# Pairing with an exposed strand: a binder for a bacterial sugar-activating enzyme

Our target was 3-deoxy-manno-octulosonate cytidylyltransferase from Bacteroidota, an enzyme that activates a sugar used in building bacterial lipopolysaccharide. The sequence may be one domain of it.

Target sequence: MIVNVQGDTPFIKKEPLARLIHAFEDSSVQVASLMQKISDPKLIQESSIVKVVTDLNNDALYFSRSVIPFQRDPSISTPTFEHIGVYAFRKKALLDFTTWPVSQLEATEKLEQLRYLEHGIKIRMVETDYSSVAIDTPEDLERAKILLANI

The binder was a 79-residue miniprotein.

Starting binder sequence: QFIFIVGPLSSGSDGKTYATMIFEDEDEETGEYEMVMANLAIQVDENGNIDVELEPYEDFSDEEVEDLRQRLLDYLTSD

Co-folded model of the target and the binder:
């Protein structure tokens, strides 16, 4: 059950979490995560920003620290999406992850979610316009600690 | 219900999966449910036995931590 986290957990807002949980109304979804459009083209080049590309059902095709998709034709308007590292799982999917060894693409990219893709398990991506709850860097974590100390 | 993980999952050389977990807990004073963050370690052995360890970010008594751990373990092992 998701509880309203306003004021207590500023890193995770109720609306993105509700959208994430809502994805599981589709019984085929075993794993879901968040993504958002990257508006600043300088961020697309940052390897600390994980990029995700999806199929037409918003299931992840790949995640990479490299720029994906490659913009060969600049006249094509293609958004680039950042993966936001918040996940929801059915219990079997989480337990399966625990039994699987680190996989090759996972090790290469340093992206744990690739273990699911390498086992043929889809990750449903949910789009959000959400600026506040990705703990991706030591700076994000330090800012989070400061916010928690002020509550 | 669902288990939320903030930040990356990782695997240690000890065969455990580590994550930061968010779960729902009841505040005993108000009766309201609140979101709690905890460090989580999960291991599944060759026989399918599940072991979990929890370290909540907030101050919990050892008894409260064991209660949370057992509830999580029961959820993970339930049908």
């Amino acid at each position: 059950m998701i509880v309203n986290v306003q004021g207590d957990t500023p890193f995770i807002k109720k609306e993105p979490l509700a959208r994430l949980i809502h994805a599981f109304e589709d019984s085929s979804v075993q794993v879901a995560s968040l993504m958002q459009k990257i508006s600043d083209p300088k961020l697309i080049q940052e390897s600390s920003i994980v990029k995700v590309v999806t199929d037409l059902n918003n299931d992840a095709l790949y995640f990479s620290r490299s720029v994906i998709p490659f913009q060969r034709d600049p006249s094509i308007s293609t958004p680039t999406f950042e993966h936001i590292g918040v996940y929801a799982f059915r219990k079997k999917a989480l337990l399966d992850f625990t039994t699987w060894p680190v996989s090759q693409l996972e090790a290469t990219e340093k992206l744990e979610q690739l273990r699911y893709l390498e086992h043929g398990i889809k990750i449903r991506m949910v789009e959000t316009d959400y600026s506040s709850v990705a703990i991706d860097t030591p700076e994000d974590l330090e800012r989070a600690k400061i916010l928690l100390a002020n509550i | 219900q669902f288990i939320f993980i903030v930040g990356p999952l990782s695997s240690g050389s000890d065969g455990k999966t580590y994550a930061t977990m968010i779960f729902e807990d009841e505040d005993e004073e108000t009766g309201e449910y609140e979101m709690v963050m905890a460090n989580l370690a999960i291991q599944v052995d060759e026989n399918g036995n599940i072991d979990v360890e929890l370290e909540p970010y907030e101050d919990f008594s050892d008894e409260e931590v064991e209660d949370l751990r057992q509830r999580l373990l029961d959820y993970l092992t339930s049908d």

Everything here is computed: a model generated the complexes, and the binding effects were predicted by scoring those modelled interfaces, so nothing was measured.

In the starting pose, the binder's first strand lay beside the target strand running from Gly85 to Phe89. Backbone hydrogen bonds joined binder Ile5 to target Tyr87 and binder Gly7 to target Gly85. Around that pairing, the binder's Phe4 sat among target Leu17, Leu20, Ile21 and Ala88, while its Leu9 met Phe89, Phe97 and Glu112. Further along, binder Thr17, Ile42, Val44 and Ile50 covered the target's helical surface from Leu94 to Thr99. Each candidate below changed the working design, meaning the best one so far.

## 1. Serine in place of Gly7

Gly7 sat in the binder's first strand, its backbone hydrogen-bonded to target Gly85. Computed serine in place of Gly7 versus the working design: negative for binding, by a plain margin. The start stayed in place. Ser7 made only faint contact with target Asn4, Gly85 and Tyr87, and the pose moved. The missing backbone bond probably explains the loss.

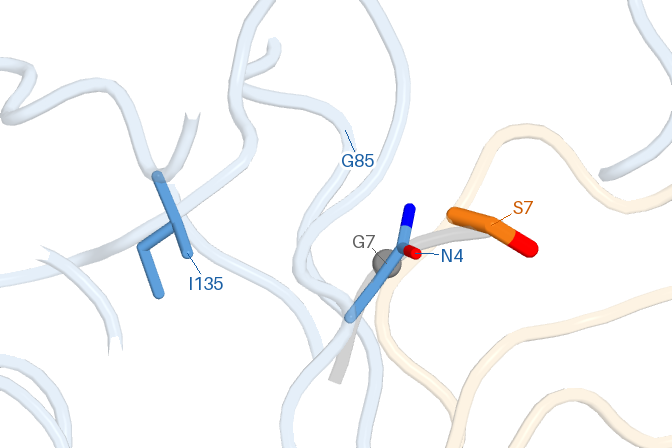
Serine in place of binder Gly7, near target Asn4, Gly85 and Ile135; the old side chain is gray, the new one orange and the target's residues blue. Throughout, dashed lines are the polar contacts of just the one model drawn; the text counts only contacts that most of the models share.

## 2. Glutamine in place of Leu9

Leu9, in a loop just after the first strand, rested against target Phe89, Phe97 and Glu112. Put simply, glutamine here was predicted to make the binder stick to the target less tightly, so the start was kept. Gln9 held on to Glu112 but not to the two phenylalanines. New contacts elsewhere, including a backbone hydrogen bond from binder Ser10 to Glu112, did not make up for it. A polar side chain is likely a poor partner for those aromatic rings.

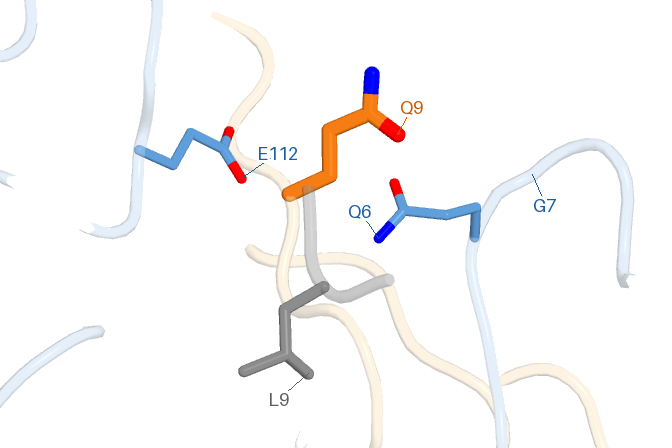
Glutamine in place of binder Leu9, near target Gln6, Gly7 and Glu112, with the old binder laid onto the new pose.

## 3. Glutamic acid in place of Ile50

Ile50, on the binder's seventh strand, pressed against target Leu95. Bearing glutamic acid there, the binder was predicted to bind the target far less strongly, and the start stood. The model no longer settled on a reliable placement, so there are no new contacts to read. A charged group facing a greasy leucine is the likely problem.

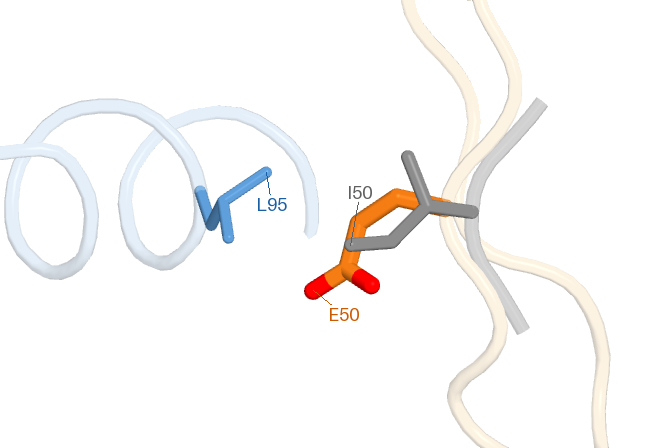
Glutamic acid in place of binder Ile50, near target Leu95, with the variant laid onto the earlier design's pose.

## 4. Glutamic acid in place of Thr17

Thr17, on the third strand, touched target Phe97 and Thr98. Computed glutamic acid in place of Thr17 versus the working design: strongly negative for binding. The start remained the working design. Again the placement became unreliable. Glutamic acid is larger than threonine and charged, which probably suits the spot beside Phe97 badly.

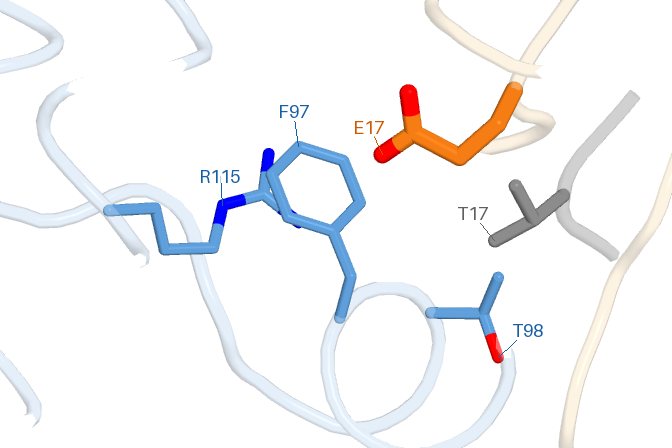
Glutamic acid in place of binder Thr17, near target Phe97, Thr98 and Arg115.

## 5. Proline in place of Tyr75, with glutamine in place of Leu76

These neighbours sat in the binder's only helix. Tyr75 made a backbone hydrogen bond to target Lys91, and Leu76 brushed Lys91 and Leu95. Put simply, the pair was predicted to make the binder stick to the target much less tightly, and it was dropped. No dependable interface came out of the model. Proline fits poorly within a helix, which may have contributed, but the two changes cannot be separated.

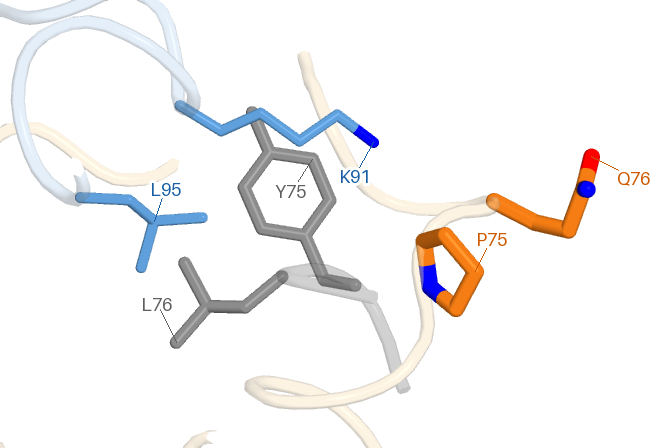
Proline in place of binder Tyr75 and glutamine in place of Leu76, near target Lys91 and Leu95, with the variant laid onto the earlier design's pose.

## 6. Glutamic acid in place of Leu9, with alanine in place of Ile42

Leu9 still lay against Phe89, Phe97 and Glu112 of the target; Ile42, on the sixth strand, covered target Leu94 and Thr98. Bearing both substitutions, the binder was predicted to bind the target far less strongly, and the start was kept. The modelled placement could not be trusted. Glutamic acid near the target's own Glu112 would invite charge repulsion, a plausible factor, though the alanine's share is unknown.

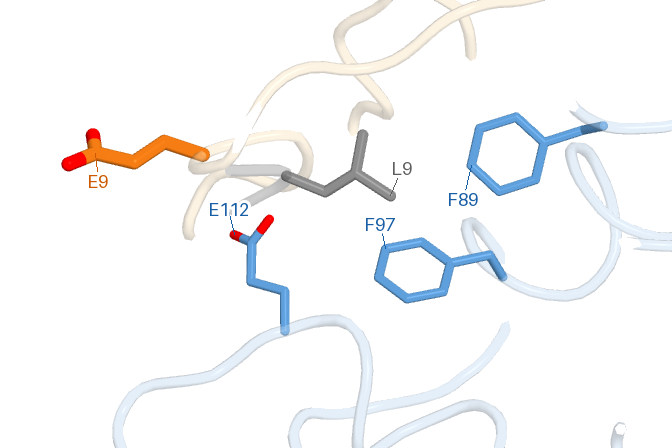
Glutamic acid in place of binder Leu9, near target Phe89, Phe97 and Glu112.

## 7. Methionine in place of Phe4, with glutamine in place of Leu76

Phe4 filled the greasy patch formed by target Leu17, Leu20, Ile21 and Ala88, while Leu76 lightly touched Lys91 and Leu95. Computed as a pair versus the working design, these changes were strongly negative for binding. The start held its place. The model gave no trustworthy pose. Losing the aromatic ring may matter, but so may the polar glutamine, and neither was tried alone.

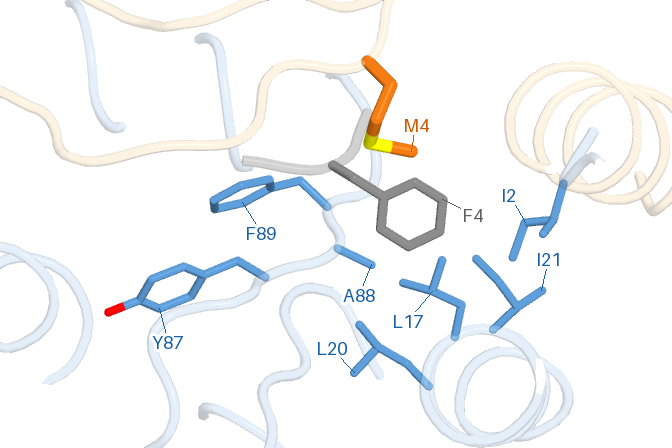
Methionine in place of binder Phe4, near target Ile2, Leu17, Leu20, Ile21, Tyr87, Ala88 and Phe89, with the variant laid onto the earlier design's pose.

## 8. Arginine in place of Met35

Met35, in a loop, only grazed target Ile2. Put simply, arginine here was predicted to make the binder stick to the target about as before, and the start was retained. The pose moved, and Arg35 made a similarly slight contact with target Leu17. One weak contact had replaced another, which probably explains the small effect.

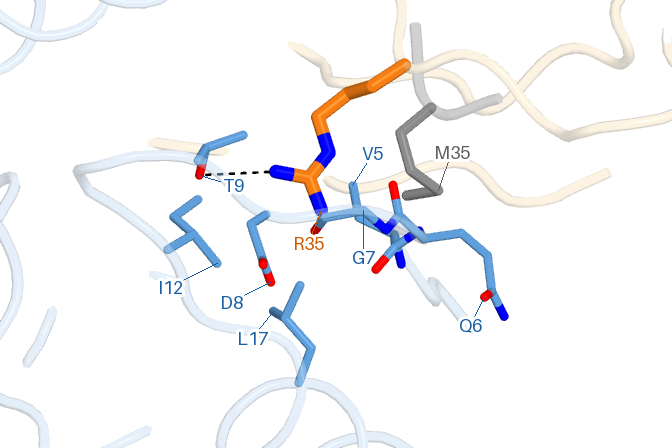
Arginine in place of binder Met35, near target Val5, Gln6, Gly7, Asp8, Thr9, Ile12 and Leu17.

## 9. Serine in place of Ile5

Ile5 shared its backbone hydrogen bond with target Tyr87 and rested on Phe89. Bearing serine there, the binder was predicted to bind the target with roughly unchanged strength, so the start carried on. Ser5 kept both the backbone bond and the contact with Phe89, and binder Phe4 picked up target Met1. Keeping the pairing probably offset the loss of greasy surface.

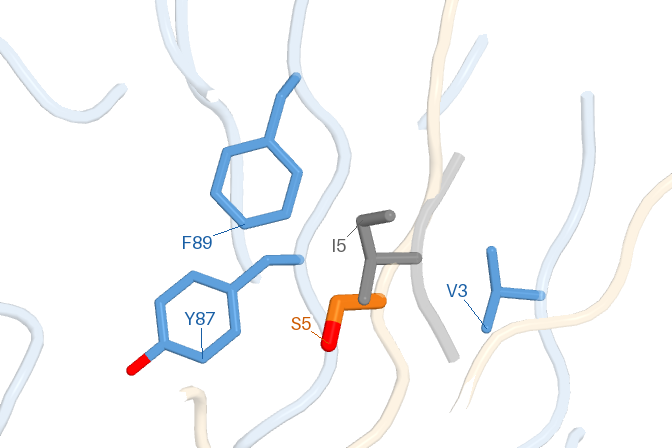
Serine in place of binder Ile5, near target Val3, Tyr87 and Phe89.

## 10. Leucine in place of Glu34

Glu34, on the fifth strand, had no steady contact with the target. Computed leucine in place of Glu34 versus the working design: about flat for binding. The start was still the working design. Leu34 found no steady partner either, although the pose moved. A side chain that touches nothing probably has little to offer directly.

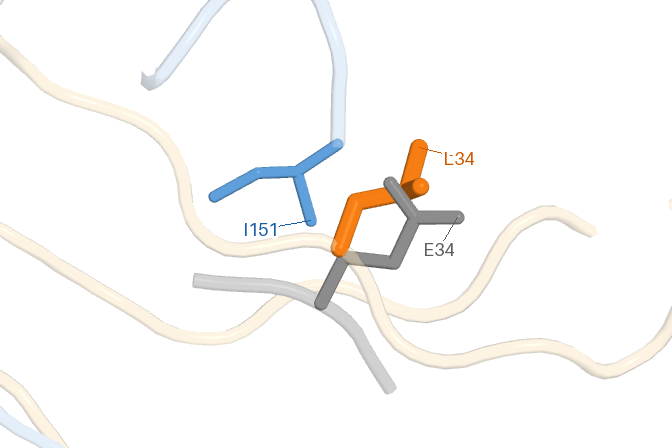
Leucine in place of binder Glu34, near target Ile151, with the old binder laid onto the new pose.

## 11. Histidine in place of Pro8

Pro8, in the loop after the first strand, barely met target Glu112. Put simply, histidine here was predicted to make the binder stick to the target more tightly, and it became the new working design. His8 itself only skimmed target Gly85. The gains were next door: binder Ile3 now reached Phe24 and Ala88, and Phe4 formed a backbone hydrogen bond with Phe89. The improvement probably came through this resettled strand.

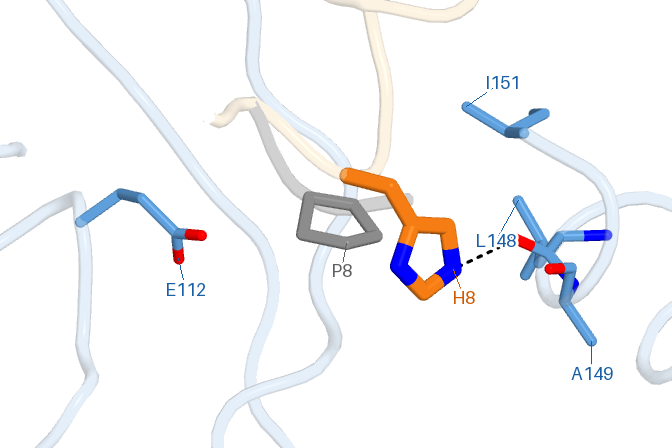
Histidine in place of binder Pro8, near target Glu112, Leu148, Ala149 and Ile151.

## 12. Serine in place of Gly7, now beside His8

This was the first candidate's change in a new setting. Gly7 now only skimmed target Gly85, without the earlier backbone bond. Bearing serine, the binder was predicted to bind the target more strongly, and the change was carried forward. Ser7 touched Gly85 just as lightly, while binder Val6 and Leu9 both gained contact with Tyr87. With no bond at Gly7 left to lose, serine was probably easier to accept.

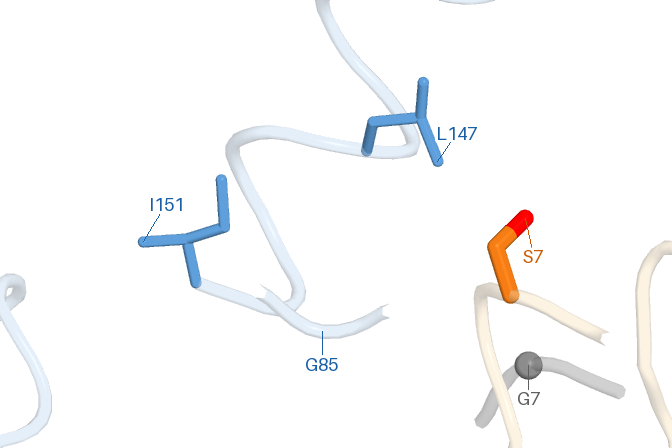
Serine in place of binder Gly7, near target Gly85, Leu147 and Ile151.

## 13. Alanine in place of Ile5

In the new pose, Ile5 lay against target Ile21. Computed alanine in place of Ile5 versus the working design: strongly negative for binding. The design with Ser7 and His8 stayed. Ala5 formed a backbone hydrogen bond with Tyr87, but Ile3 lost Phe24 and Ala88, and Phe4 lost its backbone bond to Phe89. Those losses probably outweighed the gain.

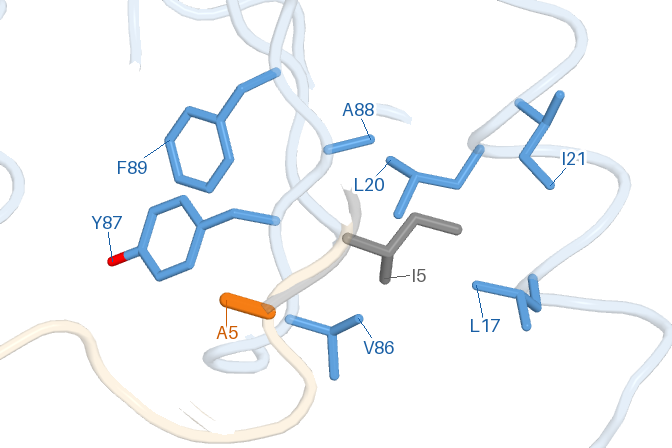
Alanine in place of binder Ile5, near target Leu17, Leu20, Ile21, Val86, Tyr87, Ala88 and Phe89.

## 14. Phenylalanine in place of Glu24

Glu24, in a loop, just reached target Ile2. Put simply, phenylalanine here was predicted to make the binder stick to the target less tightly, and it was not kept. Phe24 did settle on target Val3 and Leu17, yet the pose moved and Leu9 lost Phe89. The new greasy contact probably cost more than it brought.

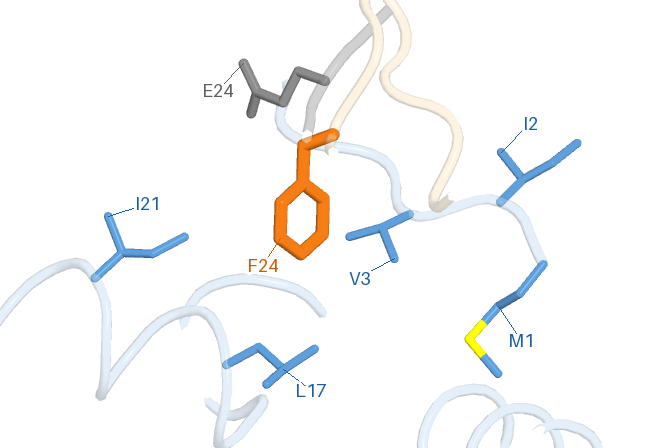
Phenylalanine in place of binder Glu24, near target Met1, Ile2, Val3, Leu17 and Ile21.

## 15. Glutamine in place of Ile3

Ile3, near the start of the first strand, rested on target Phe24 and Ala88. Bearing glutamine, the binder was predicted to bind the target far less strongly, so the working design was unchanged. Gln3 only skimmed Ala88 and Phe89, and Phe4, Val6 and Leu9 each lost a contact. A polar side chain is likely a poor match for this greasy site.

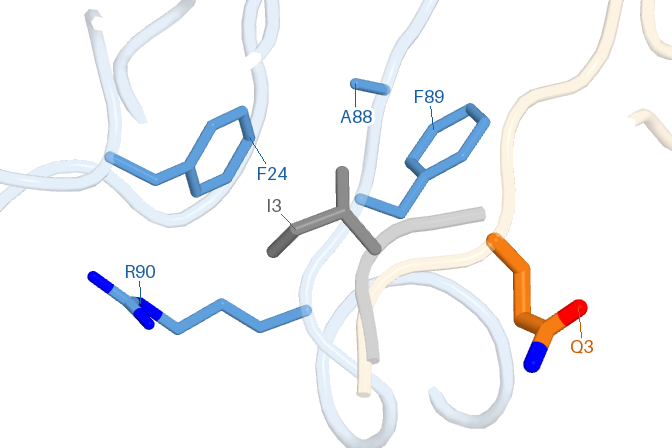
Glutamine in place of binder Ile3, near target Phe24, Ala88, Phe89 and Arg90.

## 16. Arginine in place of Ser10, with serine in place of Asp51

Ser10, on the second strand, lightly touched target Glu112; Asp51, on the seventh, had no steady contact. Computed together versus the working design, the changes were positive for binding, and both were carried forward. Arg10 still only brushed Glu112, and Ser51 touched nothing steadily. Arginine's positive charge may suit Glu112, but the contacts do not settle the matter, nor which change helped.

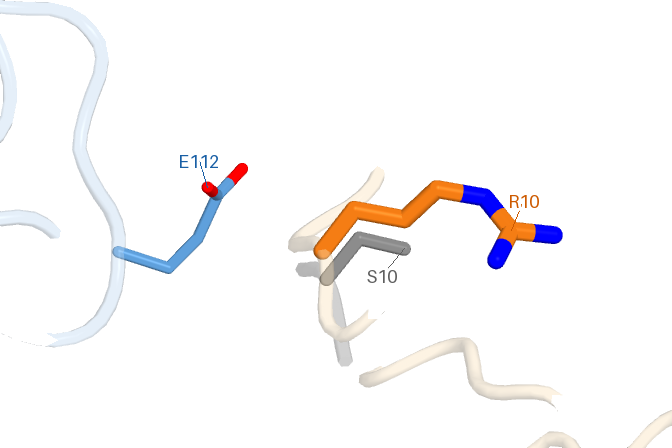
Arginine in place of binder Ser10, near target Glu112.

## 17. Tyrosine in place of Ile5

Ile5 still lay against target Ile21. Put simply, tyrosine here was predicted to make the binder stick to the target much less tightly, and it was set aside. Tyr5 kept Ile21, and Arg10 now met Glu112 more fully, but Phe4 lost Lys91 while Val6 and Leu9 lost Tyr87. The larger side chain probably disturbed its neighbours.

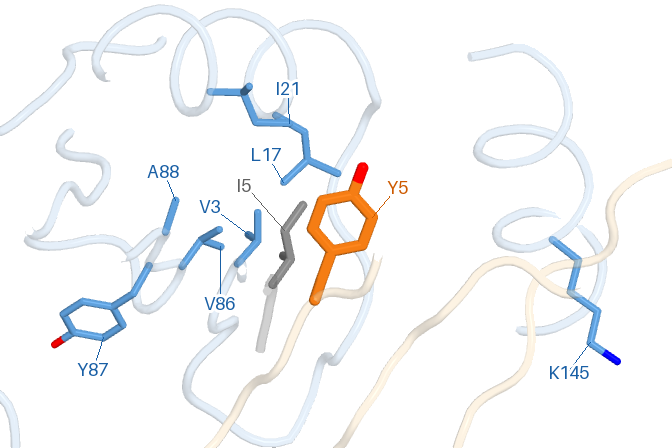
Tyrosine in place of binder Ile5, near target Val3, Leu17, Ile21, Val86, Tyr87, Ala88 and Lys145.

## The final design

The best design overall carried Ser7, His8, Arg10 and Ser51, and was predicted to bind far more strongly than the start.

Final binder sequence: QFIFIVSHLRSGSDGKTYATMIFEDEDEETGEYEMVMANLAIQVDENGNISVELEPYEDFSDEEVEDLRQRLLDYLTSD

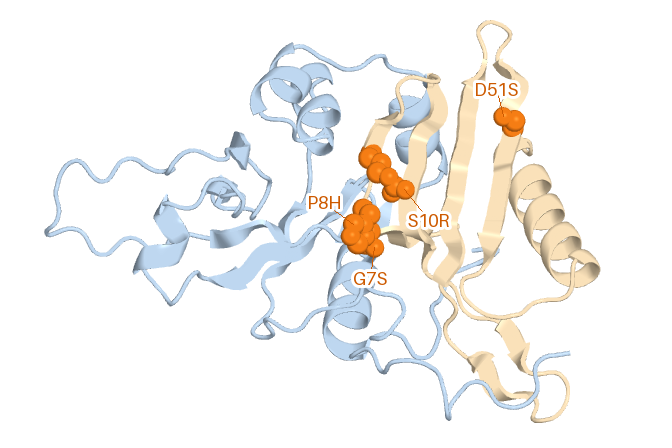
The whole final complex, with the target pale blue, the binder pale orange and the side chains that differ from the start shown as orange spheres.

## What this target wants from a binder

The predictions favored a first strand that pairs closely with target residues 85 to 89. In the final model, binder Phe4 and Val6 made backbone hydrogen bonds to Phe89 and Tyr87. Position 3 called for a greasy side chain against Phe24 and Ala88, and position 9 for one against Tyr87, Phe89 and Phe97. Phe4 looked worth keeping, though its only replacement came with a second change.

Position 5 depended on its surroundings. Serine was tolerated in the starting pose, but once Ser7 and His8 were in place, both alanine and tyrosine were predicted to hurt badly, so isoleucine was the safer choice. Position 7 also turned on context: serine was unfavorable beside Pro8 and favorable beside His8.

On the helical side, the predictions favored a greasy residue at position 50 against Leu95 and the small threonine at position 17 beside Phe97 and Thr98. Glutamic acid was to be avoided at both, and probably at position 9 near Glu112, where it was tried only alongside another change. The helix end at Tyr75 and Leu76, close to Lys91, was best left alone, though neither residue was tested singly. Arginine at position 10 and serine at position 51 were favored only as a pair. Finally, adding greasy surface at the edge was no sure gain: phenylalanine at position 24 found new contacts and still lost ground.